Side-chain substitutions in a minibinder against a rhodanese-related sulfurtransferase

The starting design is a helical minibinder of 76 residues that lays its second and third helices against a rhodanese-related sulfurtransferase. Both the structures and the effect of each substitution are inferred from computed predictions, not measured.

Target sequence: MDGEISPSEVESLLETAEAPRIVDIRSPAAFRRGHIPGSENIPFDELPQRVESLAEADRIVTVCPHGQASVQAARLIGSYEGTDTARVESMHGGLTEWDGEFDTETTDATEGPDAPF

Starting binder: PSRAEKLARLRQLIRELKRYGARGAKRRFDEAFDLIIDMFVKRQSSEDVLAAFKEFRRIFNVFEELGLMGADDDNQ

Modelled complex:
């Protein structure tokens, strides 16, 4: 595992050309209720079968609610041969410490009523 | 240890988490994650291993939500 990164550092990186791929390991339901804009949802128990989608990434940040499970997710990603050259970090403190923008759905693509899933 | 032995240990850790709760939970979670990652690295993530991982994750999420995975795992 390459280490941890603070929420403020992640927020700063997202405003640069060096924005990492953010992997949100929560359930799809939790992801839909709010997530970091541009982040990808790969539930932790699906990572062993979906880690190949992260191949060729240069920098990956894993996120979860409190920053504990995402440490282990970063370990798993970093152990895969296709991502072993990537900089893989876990966001310390998790989404509960995130002060940046939160996205609850794709914007202009879907304008449903108050209750759609 | 064989894949079967690792899976059996993972399942044992899951049963112990359900039985003993917060006592020793951090140590059991750490061992379970180590087993899961080891089986992934060695390409041993068969369907039954992934099912056990899913059950483990559900338990882990409950403990995390309840704050039972604190820094030192001491009794409160």

From the binder's second helix, F33 rests on target F44 and Q72, I37 on R75 and L76, and F40 on a patch formed by P48, V51, L76 and Y80, while D34 forms a salt bridge with target R75. From the third helix, L50 meets target P48 and Q49, F53 covers F44, D45 and P48, and R57 pairs with D45. Farther along, binder F60 lies against target Q68 and A69, and binder E64 against target H66. Each design below is built on the baseline, meaning the best design so far, and compared with it.

The first design combines S45→I and F53→M, and is predicted to bind far more strongly than the start. In the loop between the two helices, serine has no steady partner, whereas isoleucine reaches the nonpolar ring of target P48. Methionine touches the same target residues as the phenylalanine it replaces, and binder I36 now settles on target F44. A flexible chain at position 53 may let the surrounding surfaces fit better, though this design cannot divide the credit. Both substitutions enter the baseline.

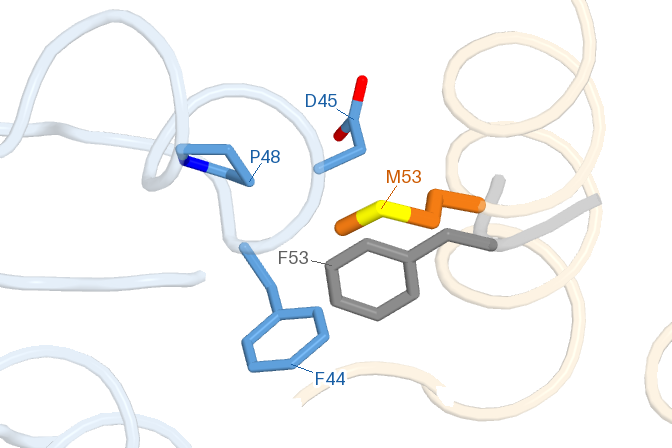
Binder F53→M beside target F44, D45 and P48, with the old side chain in gray, the new one in orange and target residues in blue. Throughout, dashed lines are the polar contacts of just the one model drawn; the description keeps to bonds found in a majority of the models.

With D30→Q and D34→W in the second helix, the predicted interface is worse than the baseline's. Position 30 gives up only a glancing contact with target Q72. Tryptophan at 34 merely brushes target R75, where aspartate forms a salt bridge, and binder I37 also loses that arginine. The missing charge pair is the likelier cause, and neither substitution is kept.

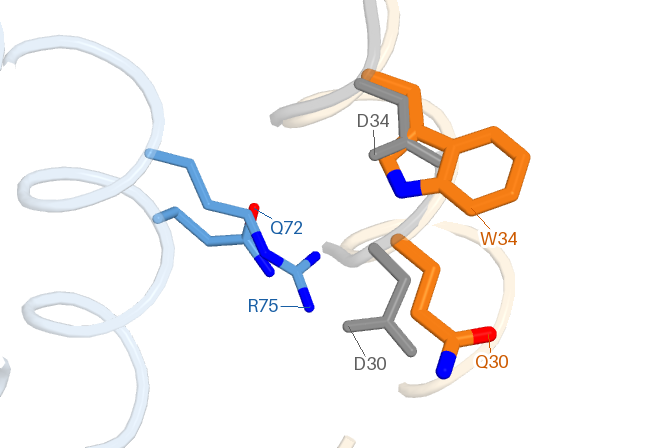
Binder D34→W and D30→Q with target Q72 and R75.

Carrying F40→I, the modelled complex appears far less stable than the baseline. The binder cannot be placed with confidence, so there are no new contacts to read. Phenylalanine spans target P48, V51, L76 and Y80, and a shorter, branched side chain probably cannot cover so broad a patch, even though it is also hydrophobic.

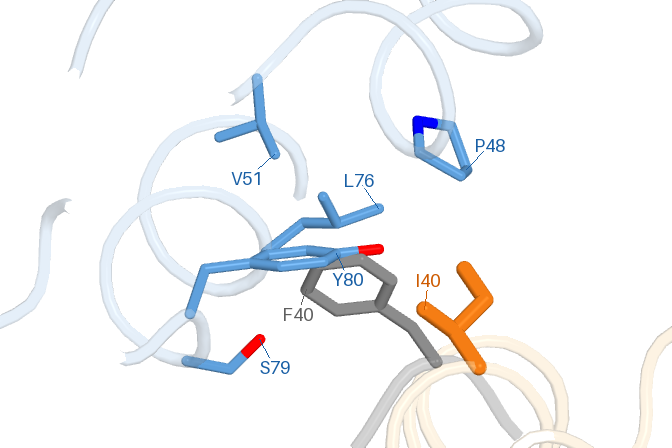
Binder F40→I with target P48, V51, L76, S79 and Y80.

The design with I36→W and E64→K is predicted to engage the target much less strongly, and it too lacks a reliable pose. In the baseline, binder I36 lies on target F44, while binder E64 rests along the target loop of C64, P65 and H66, with a hydrogen bond from its own backbone to H66. Extra bulk at the first site or reversed charge at the second could be responsible.

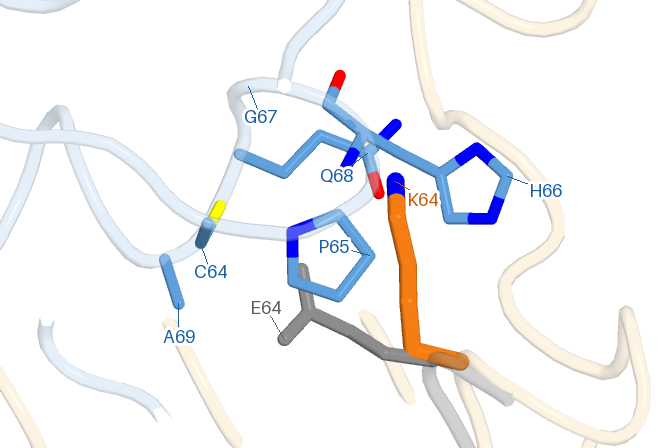
Binder E64→K, laid onto the earlier design's pose, beside target residues C64 through A69.

With E64→M alone, the binder's computed hold on the target is far weaker. Methionine still touches target H66, but loses C64, P65 and the hydrogen bond, and binder M53 comes away from target F44. Since methionine and glutamate are similar in length, this target loop appears to favor the carboxylate's chemistry over a nonpolar chain.

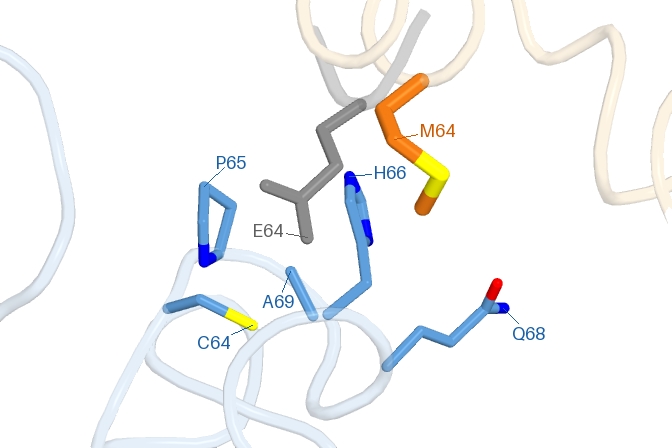
Binder E64→M with target C64, P65, H66, Q68 and A69.

Swap in D34→P and R57→K, and the expected result is a much weaker binder. Both salt bridges disappear, the one from position 34 to target R75 and the one from 57 to target D45. Lysine still lies against target F44 and D45 and bonds to the backbone of I25. Elsewhere, binder I37 gains target Q72 and binder M53 loses target F44. Proline, which has no amide hydrogen, may also distort the second helix, but its effect cannot be separated from that of the lysine.

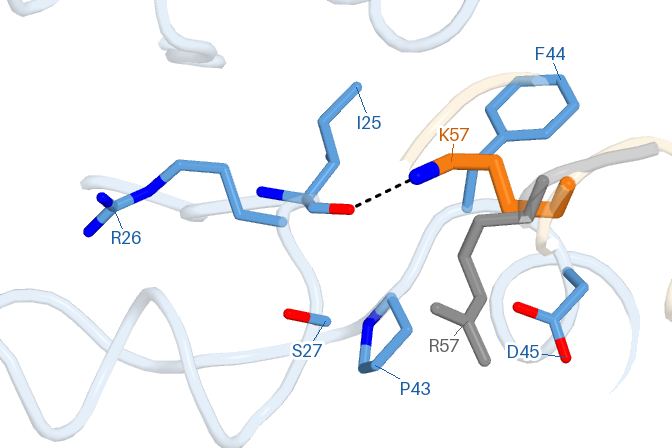
Binder R57→K with target I25, S27, P43, F44 and D45.

A design pairing F40→T with G70→Q is predicted to bind far more weakly than the baseline. Threonine keeps target P48 and L76 but falls short of V51 and Y80, and although binder V41 gains target S79, binder M53 again leaves target F44. In the binder's tail, position 70 loses only a faint touch on target Q68. Taken with F40→I, this points to poor coverage of the hydrophobic patch as the main cost.

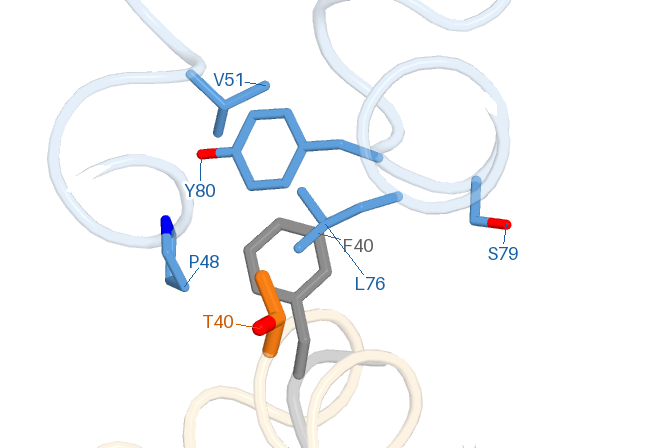
Binder F40→T with target P48, V51, L76, S79 and Y80.

For I37→T together with E64→F, the computed interface is far worse, and no dependable binding arrangement emerges. Threonine puts a smaller, more polar group where isoleucine lies on target R75 and L76, and phenylalanine puts a rigid, uncharged ring where glutamate fits the H66 loop. Losing the glutamate is costly on its own in E64→M, so this design says little about position 37.

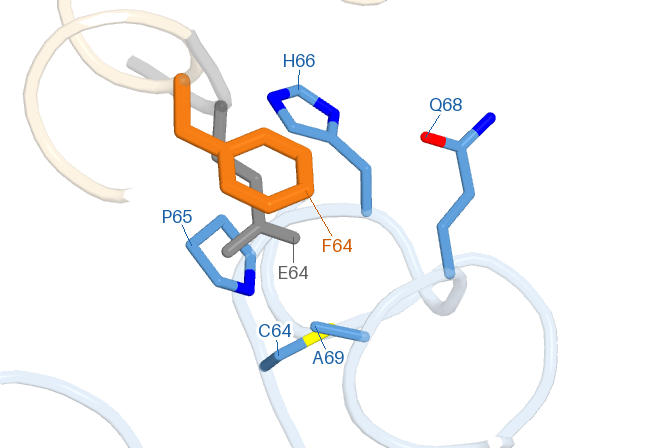
Binder E64→F with target C64, P65, H66, Q68 and A69.

Carrying R57→S and E65→Y in the third helix, the modelled complex appears more stable than the baseline. Serine stays against target D45 but gives up arginine's salt bridge and its contacts with P43 and F44. Tyrosine grazes target H66, where glutamate has no steady partner, and binder F33 loses a contact with target A69. These contacts do not explain the gain. Both substitutions join the baseline.

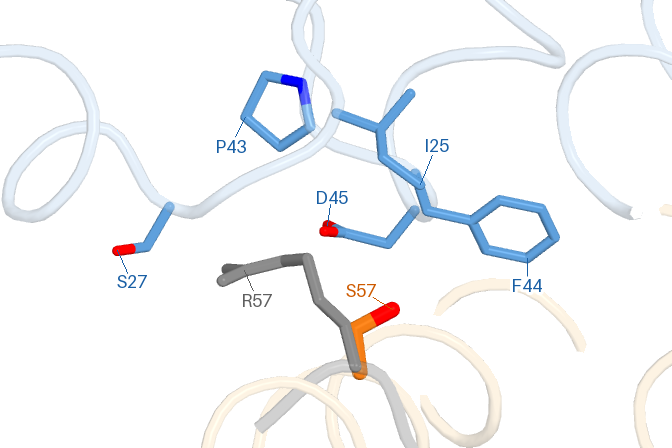
Binder R57→S with target I25, S27, P43, F44 and D45.

The design with I45→M and G70→T is predicted to engage the target about as strongly as the new baseline. Methionine covers target P48 as isoleucine does, and binder L50 also reaches that proline. Threonine rests on target Q68, replacing a hydrogen bond made by the glycine backbone. The exchanges may each be neutral or may cancel, and neither is adopted.

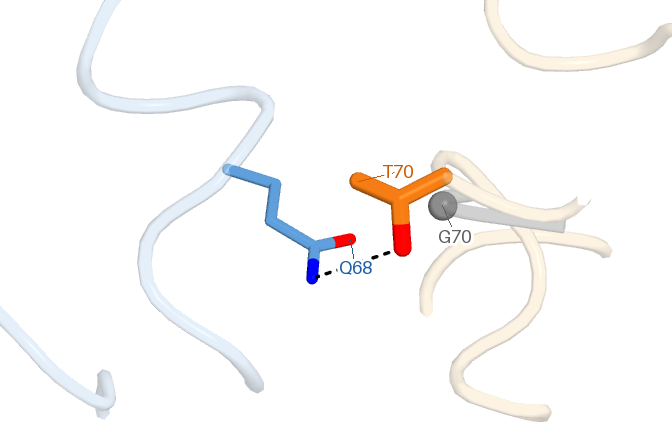
Binder G70→T beside target Q68.

With M53→F, which restores the starting residue, the binder's predicted hold is far weaker. Either side chain touches target F44, D45 and P48, so the visible difference lies among the neighbors. Binder I36 leaves target F44, binder I45 leaves target P48, and binder R43 loses a salt bridge to target E81. The rigid ring may prop the surfaces apart. This isolates a benefit of methionine, which stays, and shows that a residue can keep its own partners while disturbing those of others.

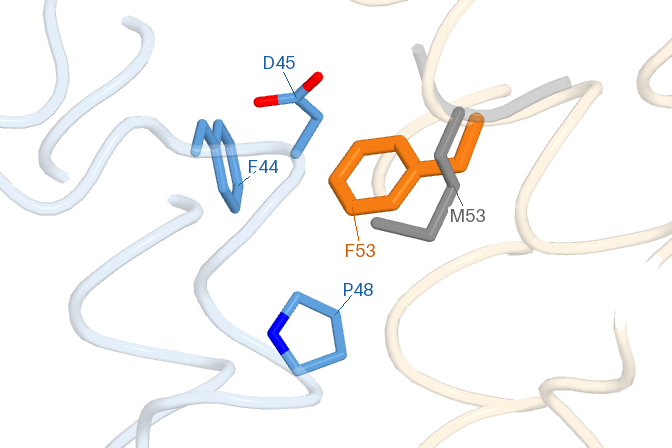
Binder M53→F with target F44, D45 and P48.

Swap in I45→W, and the binder is expected to end up weaker. Tryptophan still sits on target P48, so the contacts offer no clear reason. With methionine apparently tolerated here, one reading is that this loop position accommodates a moderate nonpolar chain more easily than a bulky indole.

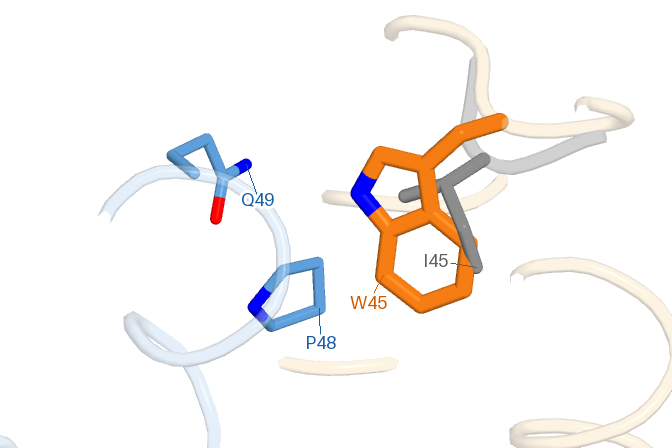
Binder I45→W beside target P48 and Q49.

A design combining F40→I and K54→M is computed to bind far more weakly than the baseline. Isoleucine reaches target P48 and L76 but misses V51 and Y80, just as threonine does. In the third helix, methionine at 54 replaces a salt bridge to target D45 with simple contact. Binder I45 and L50 also lose target P48 and Q49, respectively. Because F40→I is damaging by itself, the cost of K54→M remains uncertain.

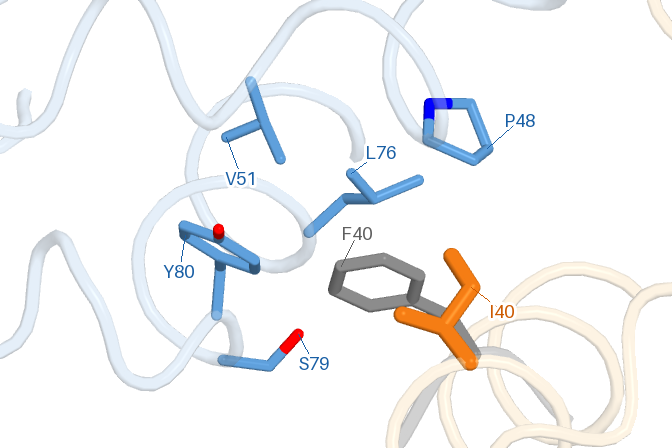
Binder F40→I against target P48, V51, L76, S79 and Y80.

For F60→V, the predicted interface is better than the baseline's. Phenylalanine lies on target F44 and A69, whereas valine only skims A69. The gains come elsewhere: binder S57 forms a hydrogen bond to target D45, and binder E64 settles against target H66 and bonds to the backbone of Q68. Removing bulk seems to let the third helix seat its polar groups more closely. The substitution is carried forward.

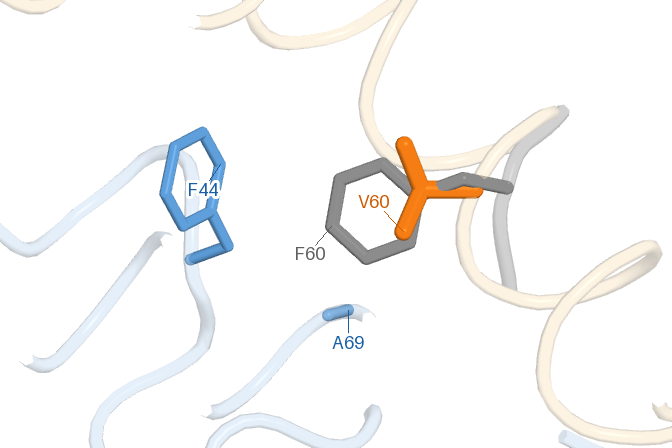
Binder F60→V with target F44 and A69.

Carrying N61→W and L68→N, the modelled complex appears less stable than this baseline. Asparagine at 61 touches only target F117, while tryptophan adds I25, R26, C64, P65 and A69. However, binder S57 loses its hydrogen bond to target D45, binder V62 leaves target F117, and binder E64 leaves target C64. In the tail, position 68 gives up a light contact with target Q68. The large ring may win its contacts by displacing more useful ones, though L68→N could share the blame.

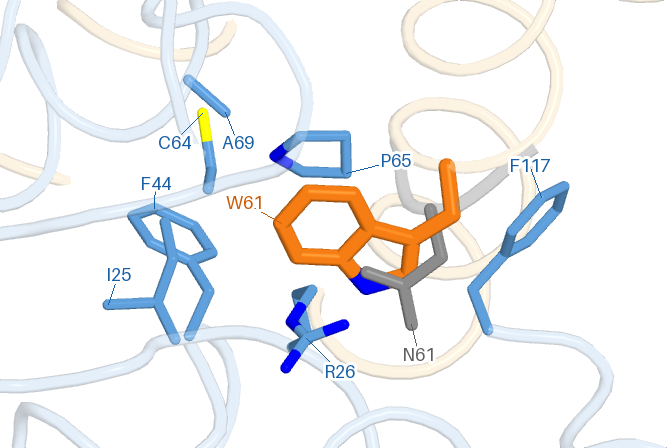
Binder N61→W with target I25, R26, C64, P65, A69 and F117.

The V62→A design is predicted to engage the target about as strongly as the baseline. Alanine still reaches target F117 from the third helix, which suggests that valine's additional carbons contribute little. The baseline keeps valine.

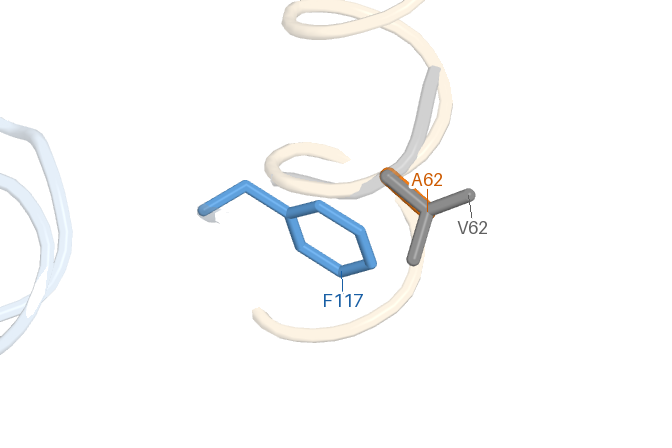
Binder V62→A beside target F117.

With F33→N, the binder's computed hold on the target is far weaker. Asparagine keeps target Q72 but loses F44, and binder I36 comes off F44 as well. The disturbance extends to the third helix, where binder E64 loses both its contact and its hydrogen bond with target Q68. The meeting of the two aromatic rings probably helps position the whole binder, a role that a small amide cannot fill.

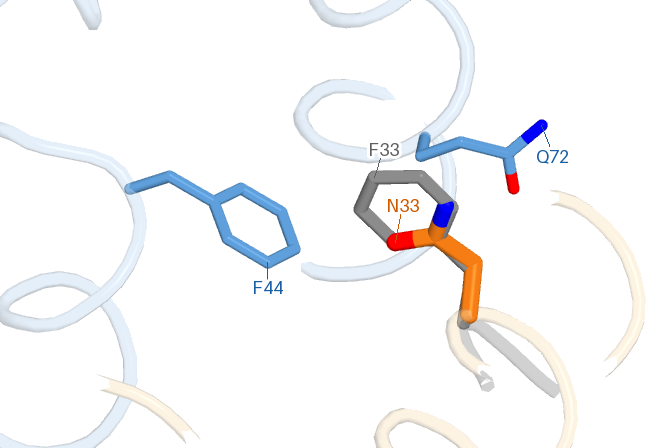
Binder F33→N with target F44 and Q72.

Swap in Y65→M, and predicted binding is much like that of the baseline. Tyrosine now rests on target F117, whereas methionine only brushes P65 and H66, and binder V62 loses F117 too. These contacts with F117 therefore seem dispensable, and position 65 does not appear to need a ring. The substitution is not adopted.

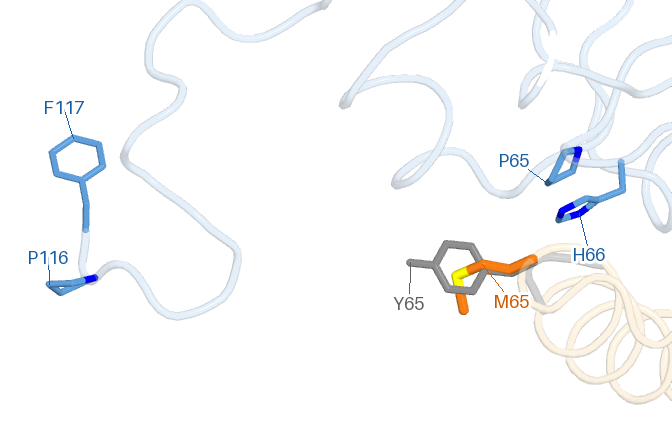
Binder Y65→M with target P65, H66, P116 and F117.

The best design overall carries S45→I, F53→M, R57→S, F60→V and E65→Y. Its interface is modelled with confidence, and it is predicted to bind far more strongly than the start.

Final binder: PSRAEKLARLRQLIRELKRYGARGAKRRFDEAFDLIIDMFVKRQISEDVLAAMKEFSRIVNVFEYLGLMGADDDNQ

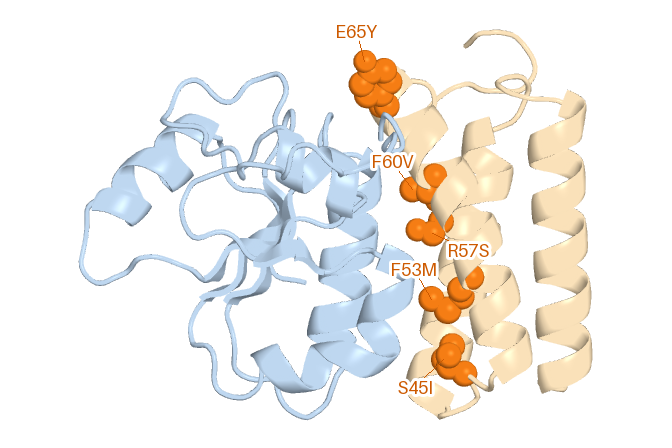
The whole final complex, with the target in pale blue, the binder in pale orange and the side chains that differ from the start as orange spheres.

Against this target, the predictions favor two aromatic anchors on the binder's second helix: F33 on target F44, and F40 across target P48, V51, L76 and Y80. On the third helix they favor glutamate at 64, which in the final model hydrogen bonds to the backbone of target H66, Q68 and A69. A single substitution at any of these positions can bring a large predicted loss. Binder I36 and I37 extend the nonpolar surface, D34 pairs with target R75, and K54 lies against target D45. These seem worth keeping, although each is changed only alongside another residue.

Around the anchors, the predictions favor side chains that let the surfaces close: flexible methionine at binder position 53, compact valine at 60, and a moderate nonpolar residue at 45 to meet target P48. Serine serves at 57 without a salt bridge, at least when E65 is also replaced, and positions 62 and 65 allow some latitude. The changes to avoid are smaller side chains at 33 or 40, loss of the carboxylate at 64, and aromatic bulk at 45, 53, 60 and probably 61, where touching as much of the target or more can still mean weaker predicted binding.